# Editing a minibinder against an Actinokineospora anti-sigma factor antagonist

The target is an anti-sigma factor antagonist from Actinokineospora, or possibly one domain of it.

Target sequence: MVDIVDPRGTLRSNTDGAGPLTVTVTLRRAGLVVLTSHGEIDLYTAPILREAMAAQEKVARMVLDLAAIEFCGVAGARVLDEGADRARDHGGRLSLVVATVGVRRLLQLTGLDRRVPTYPDLSTALFVEGLGLAPTGSEEDAGESPVPP

Starting binder: SDLLRQVEYRFSYPKDRPRPVGVVTASIIDEDTGRVVKSAREEYEYDPGSGQAREIARRLLDLV

Predicted complex (target, then binder):
């Protein structure tokens, strides 16, 4: 793509602040982790996201908030796909917050939107995913829960 | 009160280094105020795919 090396300066954005990608992981108590991402996910930055997600591979629920992601390329989609696979392999669940058209279209084109839940904002994701988590001890002790589906 | 554990992964492009510098910061945050109660951070030479950032995060979370 056009890292036009600053051919016009302003076009390249000069994103010198927090860098091209920042991933913030918030560890919640009930087996829920939230990853908030800001910036761009491309071939160079995708490994940062991969590392952050891999550090949390055993949590019951991972919510990845992509609402502040300006660009997500194929390398990013690959990391998300790997994360969905890891979640399934560990009996957990990856879900995404998606607010921009570009990211939504990428998920549609790659089929990720059919593999993981998506939400329009973080509040909705946290509400729904929190309902899916058993309170500590509840499903094991309450007698009614683990009712086979 | 409720305390949150948080890890931030980012990097910068210093001109005097051959590779970007990664930064991992672990923090304990007061959920009600958003105030950082305690933090630790470590810089490293960014090496995609090395697993370094994940190891640093684990170590820093043990310090806070």
């Amino acid at each position: 793509m056009v890292d036009i090396v600053d051919p016009r300066g302003t076009l390249r954005s000069n994103t010198d602040g927090a860098g091209p990608l920042t991933v913030t992981v918030t560890l919640r108590r009930a087996g829920l982790v939230v990853l908030t991402s800001h910036g761009e996910i491309d071939l160079y930055t995708a490994p940062i996201l991969r590392e952050a997600m891999a550090a949390q591979e055993k949590v019951a629920r991972m919510v990845l908030d992509l609402a502040a992601i300006e660009f997500c390329g194929v390398a990013g989609a690959r990391v998300l796909d790997e994360g969905a696979d890891r979640a399934r392999d560990h009996g957990g669940r990856l879900s995404l917050v998606v607010a921009t058209v570009g990211v939504r279209r990428l998920l549609q084109l790659t089929g990720l939107d059919r593999r993981v839940p998506t939400y329009p904002d973080l509040s909705t994701a946290l509400f729904v995913e929190g309902l899916g988590l058993a309170p500590t001890g509840s499903e094991e002790d309450a007698g009614e829960s683990p009712v086979p589906p | 009160s409720d305390l949150l554990r948080q890890v931030e992964y980012r990097f910068s492009y210093p001109k005097d280094r051959p590779r970007p510098v990664g930064v991992v910061t672990a923090s304990i945050i007061d959920e009600d105020t958003g105030r950082v109660v305690k933090s630790a951070r470590e810089e490293y030479e960014y090496d995609p795919g090395s697993g370094q950032a994940r190891e640093i995060a684990r170590r820093l979370l043990d310090l806070v």

Every structure and binding effect here is computed, and none is measured.

## The first strand and the loop around binder Y46

The starting binder is our first baseline. Its E8 rests on target T22, while loop residue E31 forms a salt bridge with target R28. Its Y9 pairs backbones with target V23 and lies against target V25 and A52. Can E8I/Y9R/E31A be expected to help binding? No, it is predicted to be highly detrimental, with no reliable bound arrangement. Arginine may suit that nonpolar patch poorly, though the salt bridge is removed too.

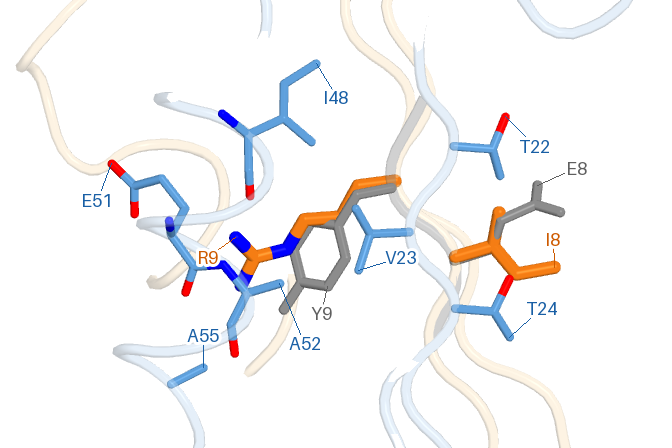
Y9R and E8I, overlaid on the baseline pose near target T22, V23 and A52, with old side chains gray, new ones orange and target residues blue. Dashes in these pictures mark polar contacts in a single prediction; the text counts only contacts that most of the models share.

Binder Y46 lies against target Y44 and I48 and hydrogen bonds to the former's backbone. In the binder's helix, Q52 grazes target E51 and L61 meets target L27. What happens to predicted affinity with Y46L/Q52R/L61E? It falls sharply. The binder shifts, L46 only brushes target I48, and the other two make no lasting contact. Losing both a polar anchor and nonpolar packing probably hurts.

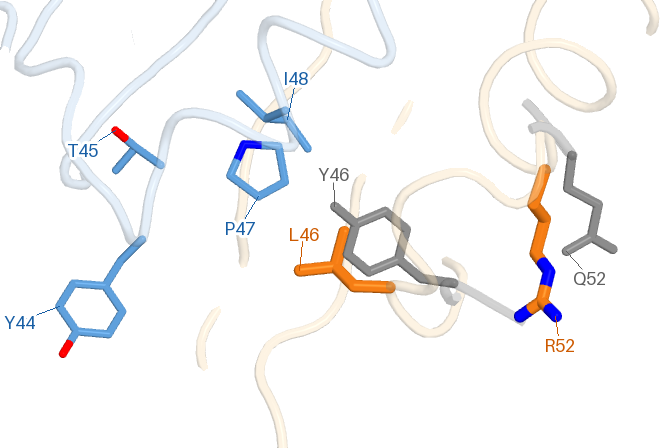
Y46L and Q52R near target Y44, P47 and I48.

The next step pairs Y46 with helix residue R54, which leans on target A54 and A55. Is Y46E/R54Y predicted to bind more strongly? No, it appears far weaker, and no convincing complex emerges. Glutamate is a poor substitute for a ring against nonpolar side chains, although either edit could be responsible.

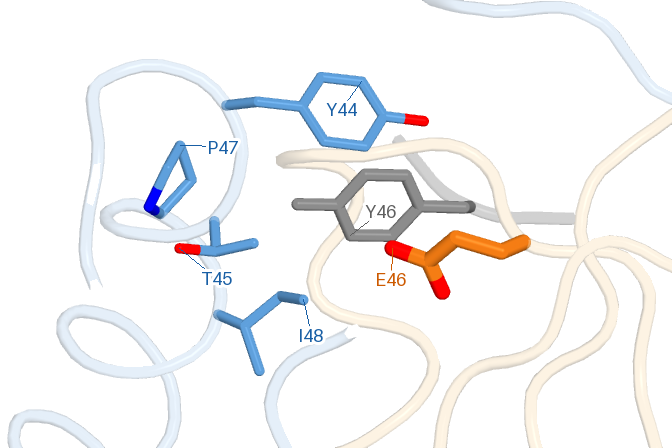
Y46E near target Y44, P47 and I48.

Besides Y9 and Y46, the binder has loop residue Y13, resting on target P20 and Y44. Should Y9Q/Y13I/Y46M bind worse than the baseline? Yes, much worse by prediction, without a dependable pose. Removing three rings at once probably sacrifices too much packing.

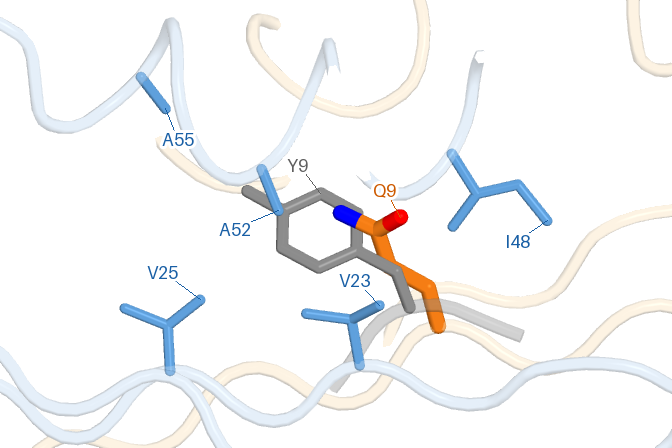
Y9Q, overlaid on the baseline pose near target V23, V25 and A52.

Binder Y9 covers target V25 and A52, and the backbone of loop residue G51 hydrogen bonds to target E51. Is modelled binding better after Y9W/G51Q? It is far worse, and the binder cannot be placed reliably. Tryptophan may be too bulky, or the loop may need glycine's flexibility.

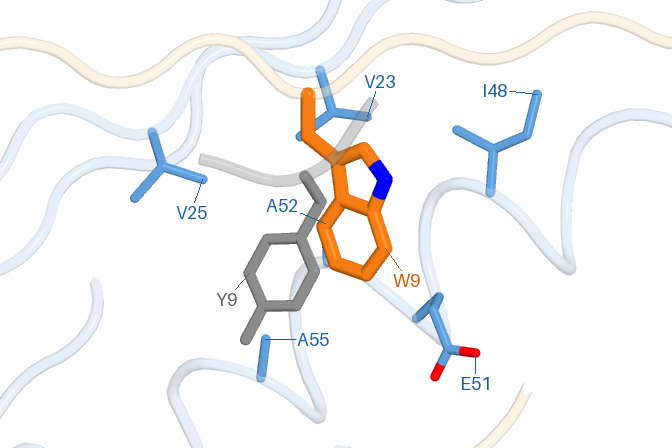
Y9W near target V23, V25 and A52.

## The strand's end and the start of the helix

Late in the binder's first strand, F11 touches target P20, Y44, T45 and I48. What does F11M do to predicted affinity? It leaves it about the same, so the baseline stays. Methionine keeps only target I48, and the binder shifts. Its Y13 takes over from Y46 in hydrogen bonding to the backbone of target Y44, which may compensate.

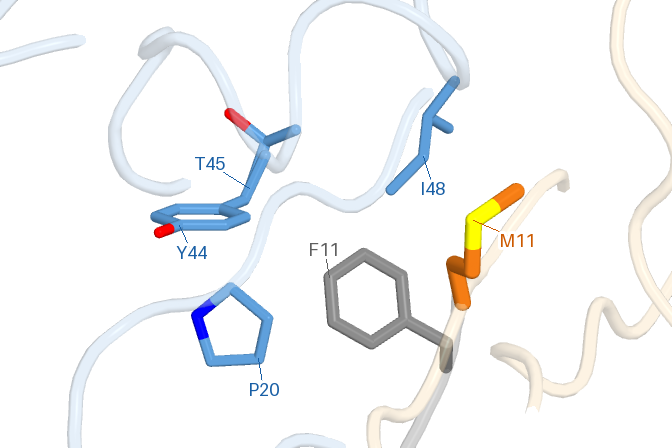
F11M among target P20, Y44, T45 and I48.

Next door, binder S12 has no lasting contact with the target. Can S12Y be regarded as beneficial? Yes, predicted binding improves, and this becomes the baseline. The tyrosine only skims target G17, and binder P20 leaves target Y44, so the contacts hardly explain the gain. Tyrosine's preference for strands may contribute.

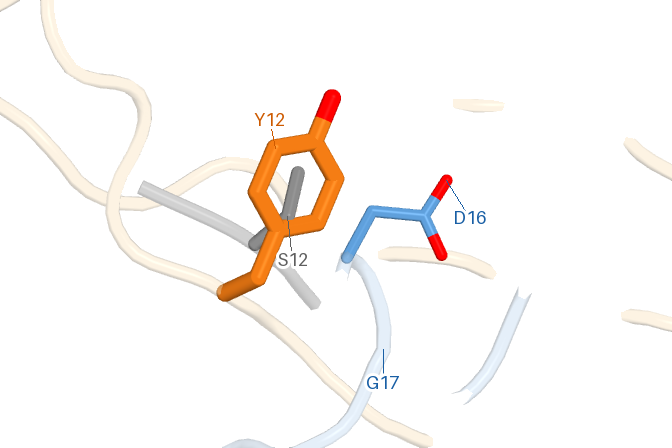
S12Y near target D16 and G17.

In the binder's helix, A53 sits against target E51. What happens to computed affinity with A53L? It drops steeply. Leucine still touches that glutamate, but binder R54 loses its backbone hydrogen bond to it, and binder P48 leaves target P47. The larger side chain probably prevents a close approach.

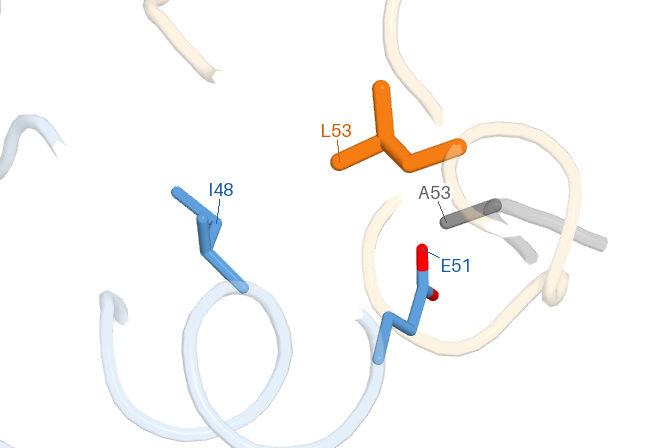
A53L beside target I48 and E51.

## Along the strand edge

Binder E8 rests on target T22, third-strand R41 makes no regular contact, and Q52 skims target E51. Is E8P/R41K/Q52K predicted to bind more strongly? No, it appears weaker. P8 meets target T24 instead, while both lysines remain as uninvolved as their predecessors. Proline, which lacks a backbone NH, may distort the strand.

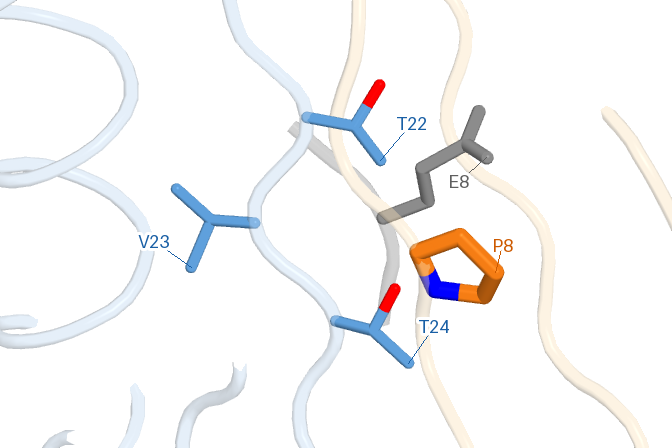
E8P beside target T22, V23 and T24.

Binder Y9 still covers target V25 and A52, and Y13 now only brushes target P20. Binder R54 bonds through its backbone to target E51 and leans on target A54 and A55. Should Y9W/Y13F/R54H bind worse than the baseline? Yes, the prediction is far worse, with no trustworthy pose. Both Y9W variants fare badly, suggesting crowding, but neither isolates that edit.

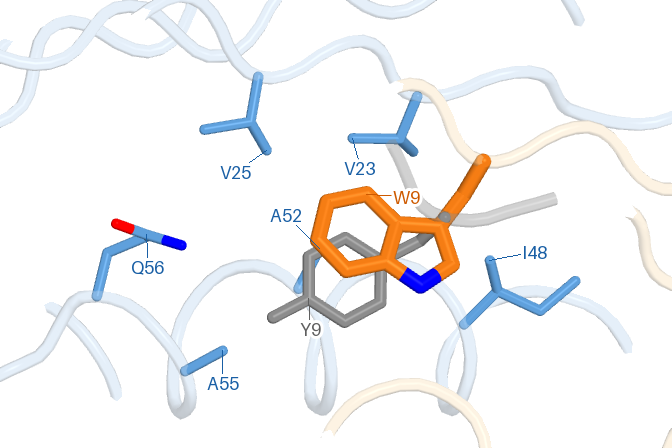
Y9W near target V25, A52 and Q56.

In this baseline, binder L4 touches target R28 and E8 touches target T22. Binder Y46 holds the backbone of target Y44 and lies on target I48. Is predicted binding better after L4K/E8Q/Y46G? No, it is worse. K4 meets target T26 and Q8 retains target T22, but G46 makes no stable contact. The missing tyrosine is the likeliest cause.

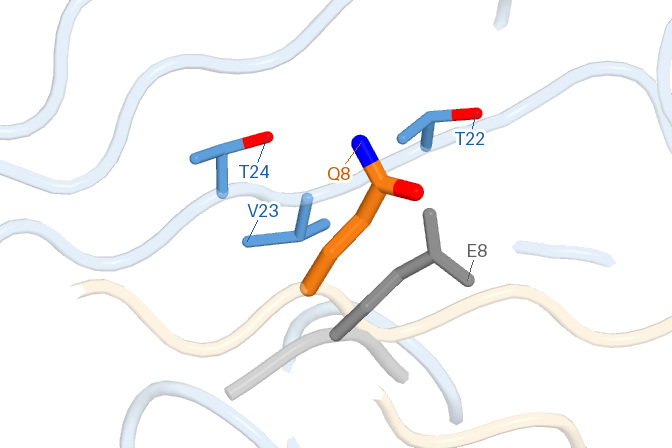
E8Q beside target T22, V23 and T24.

## Around target I48

Binder loop residues P14 and K15 and second-strand G22 all lack lasting target contacts. What does P14D/K15P/G22V do to predicted affinity? It raises it, and all three edits join the baseline. D14 and P15 stay clear of the target, while V22 reaches target I48. The binder shifts, and its F11 pairs backbones with target L21. Valine plausibly adds packing and firms up the sheet, though the loop edits may share the credit.

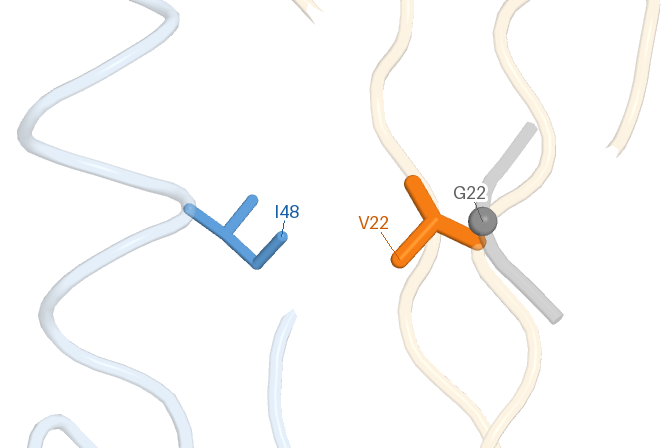
G22V beside target I48.

Alongside that pairing, binder F11 touches target P20, T45 and I48. Binder Y12 grazes target P20, and the binder's own Y44, in its third strand, grazes target I48. Can F11K/Y12F/Y44N be expected to help? No, it is very damaging in the prediction. The pose moves, leaving K11 on target I48, F12 on target T15 and N44 out of contact. Binder V22 loses its packing and Y46 its hydrogen bond. A charge on this nonpolar patch may be to blame.

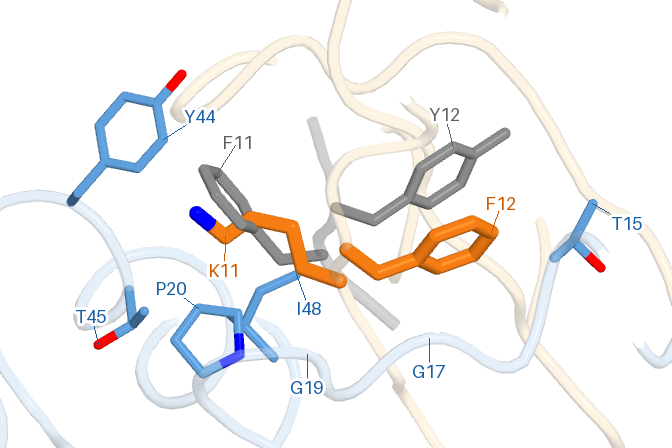
F11K and Y12F near target T15, P20, T45 and I48.

Binder F11 again starts against target P20, T45 and I48, while third-strand E45 has no regular partner. What happens to modelled affinity with F11L/E45D? It rises, and both edits are carried forward. L11 keeps the pairing with target L21 and touches target T45, while D45 stays unengaged. Binder P20 and Y46 now rest on target Y44. Leucine may let these loops settle closer, but its effect is not isolated.

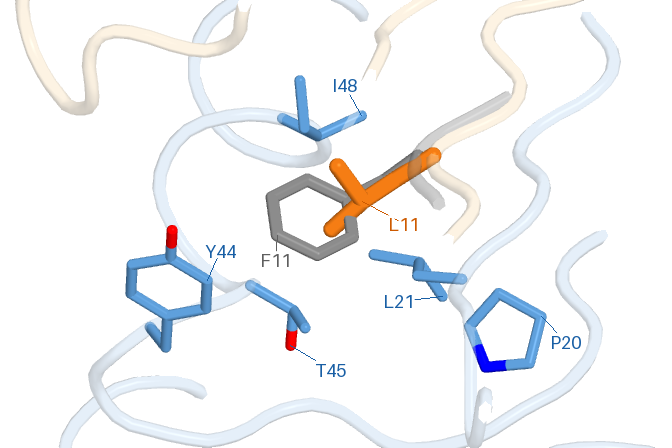
F11L near target L21, Y44, T45 and I48.

## The loops beside target Y44

Binder P48 lies against target Y44 and P47. Is P48Y predicted to bind more strongly? No, it appears comparable and is not kept. Tyrosine only skims both residues, and binder D47 comes near the like-charged target E51. The larger ring seems to offer no useful packing.

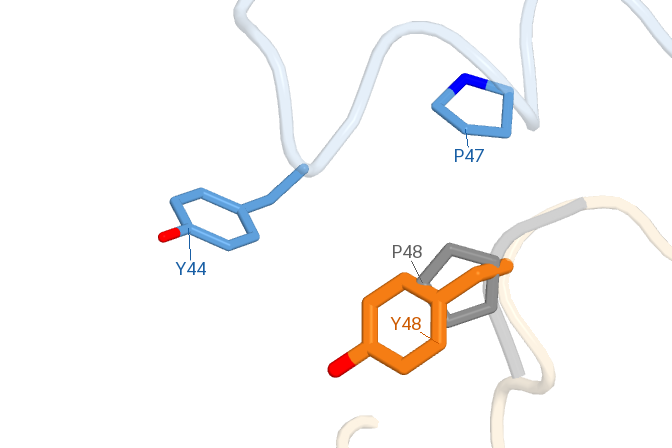
P48Y beside target Y44 and P47.

Binder Y13 now just grazes target Y44. Should Y13F bind worse than the baseline? No, it is predicted to bind about equally, so the baseline stands. Phenylalanine brushes target P20 instead, suggesting that the hydroxyl matters little here.

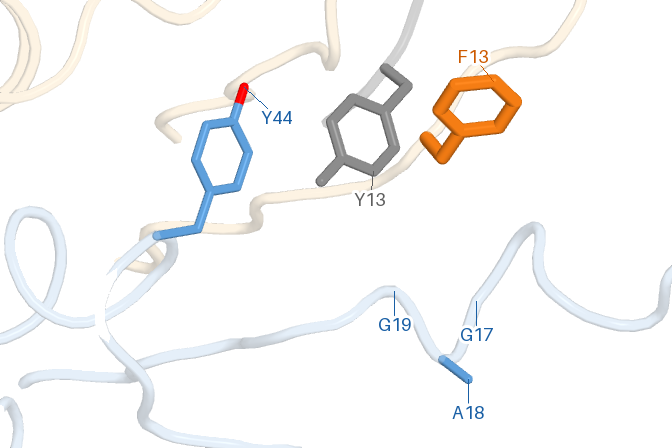
Y13F near target G17, G19 and Y44.

## What this target wants

The best design overall carries F11L/S12Y/P14D/K15P/G22V/E45D. It is predicted to bind far better than the start, with a confidently modelled interface.

Final binder: SDLLRQVEYRLYYDPDRPRPVVVVTASIIDEDTGRVVKSAREEYDYDPGSGQAREIARRLLDLV

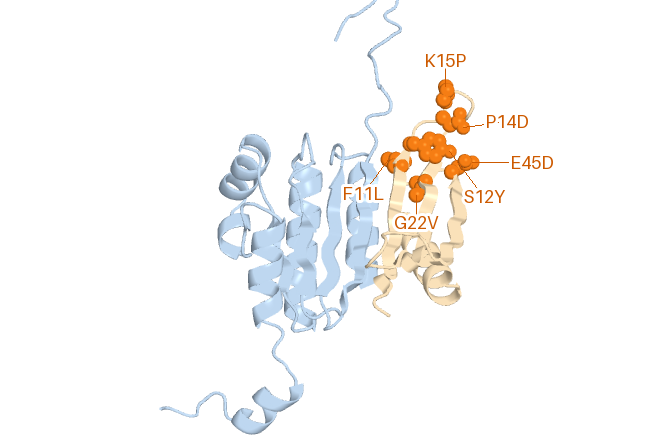
The final complex, with the target pale blue, the binder pale orange and side chains that differ from the start as orange spheres.

The predictions favor an unbroken binder strand, with positions 5, 7, 9 and 11 pairing backbones with target L27, V25, V23 and L21. They favor tyrosine at binder position 9, over target V25 and A52, and at 46, where it combines packing with a hydrogen bond to the backbone of target Y44. Every replacement of either fares worse, though always alongside other edits.

Near target T45 and I48, the predictions favor medium nonpolar side chains, such as the binder's L11 and V22. Tyrosine at binder position 12 helps for less obvious reasons. At target E51, the preference is for a close backbone approach, with binder G51 and A53 small and R54 lying across target A54 and A55.

The clearest thing to avoid is bulk at binder position 53. Combined edits also argue, less firmly, against proline in the pairing strand and against charges at binder positions 9, 11 and 46.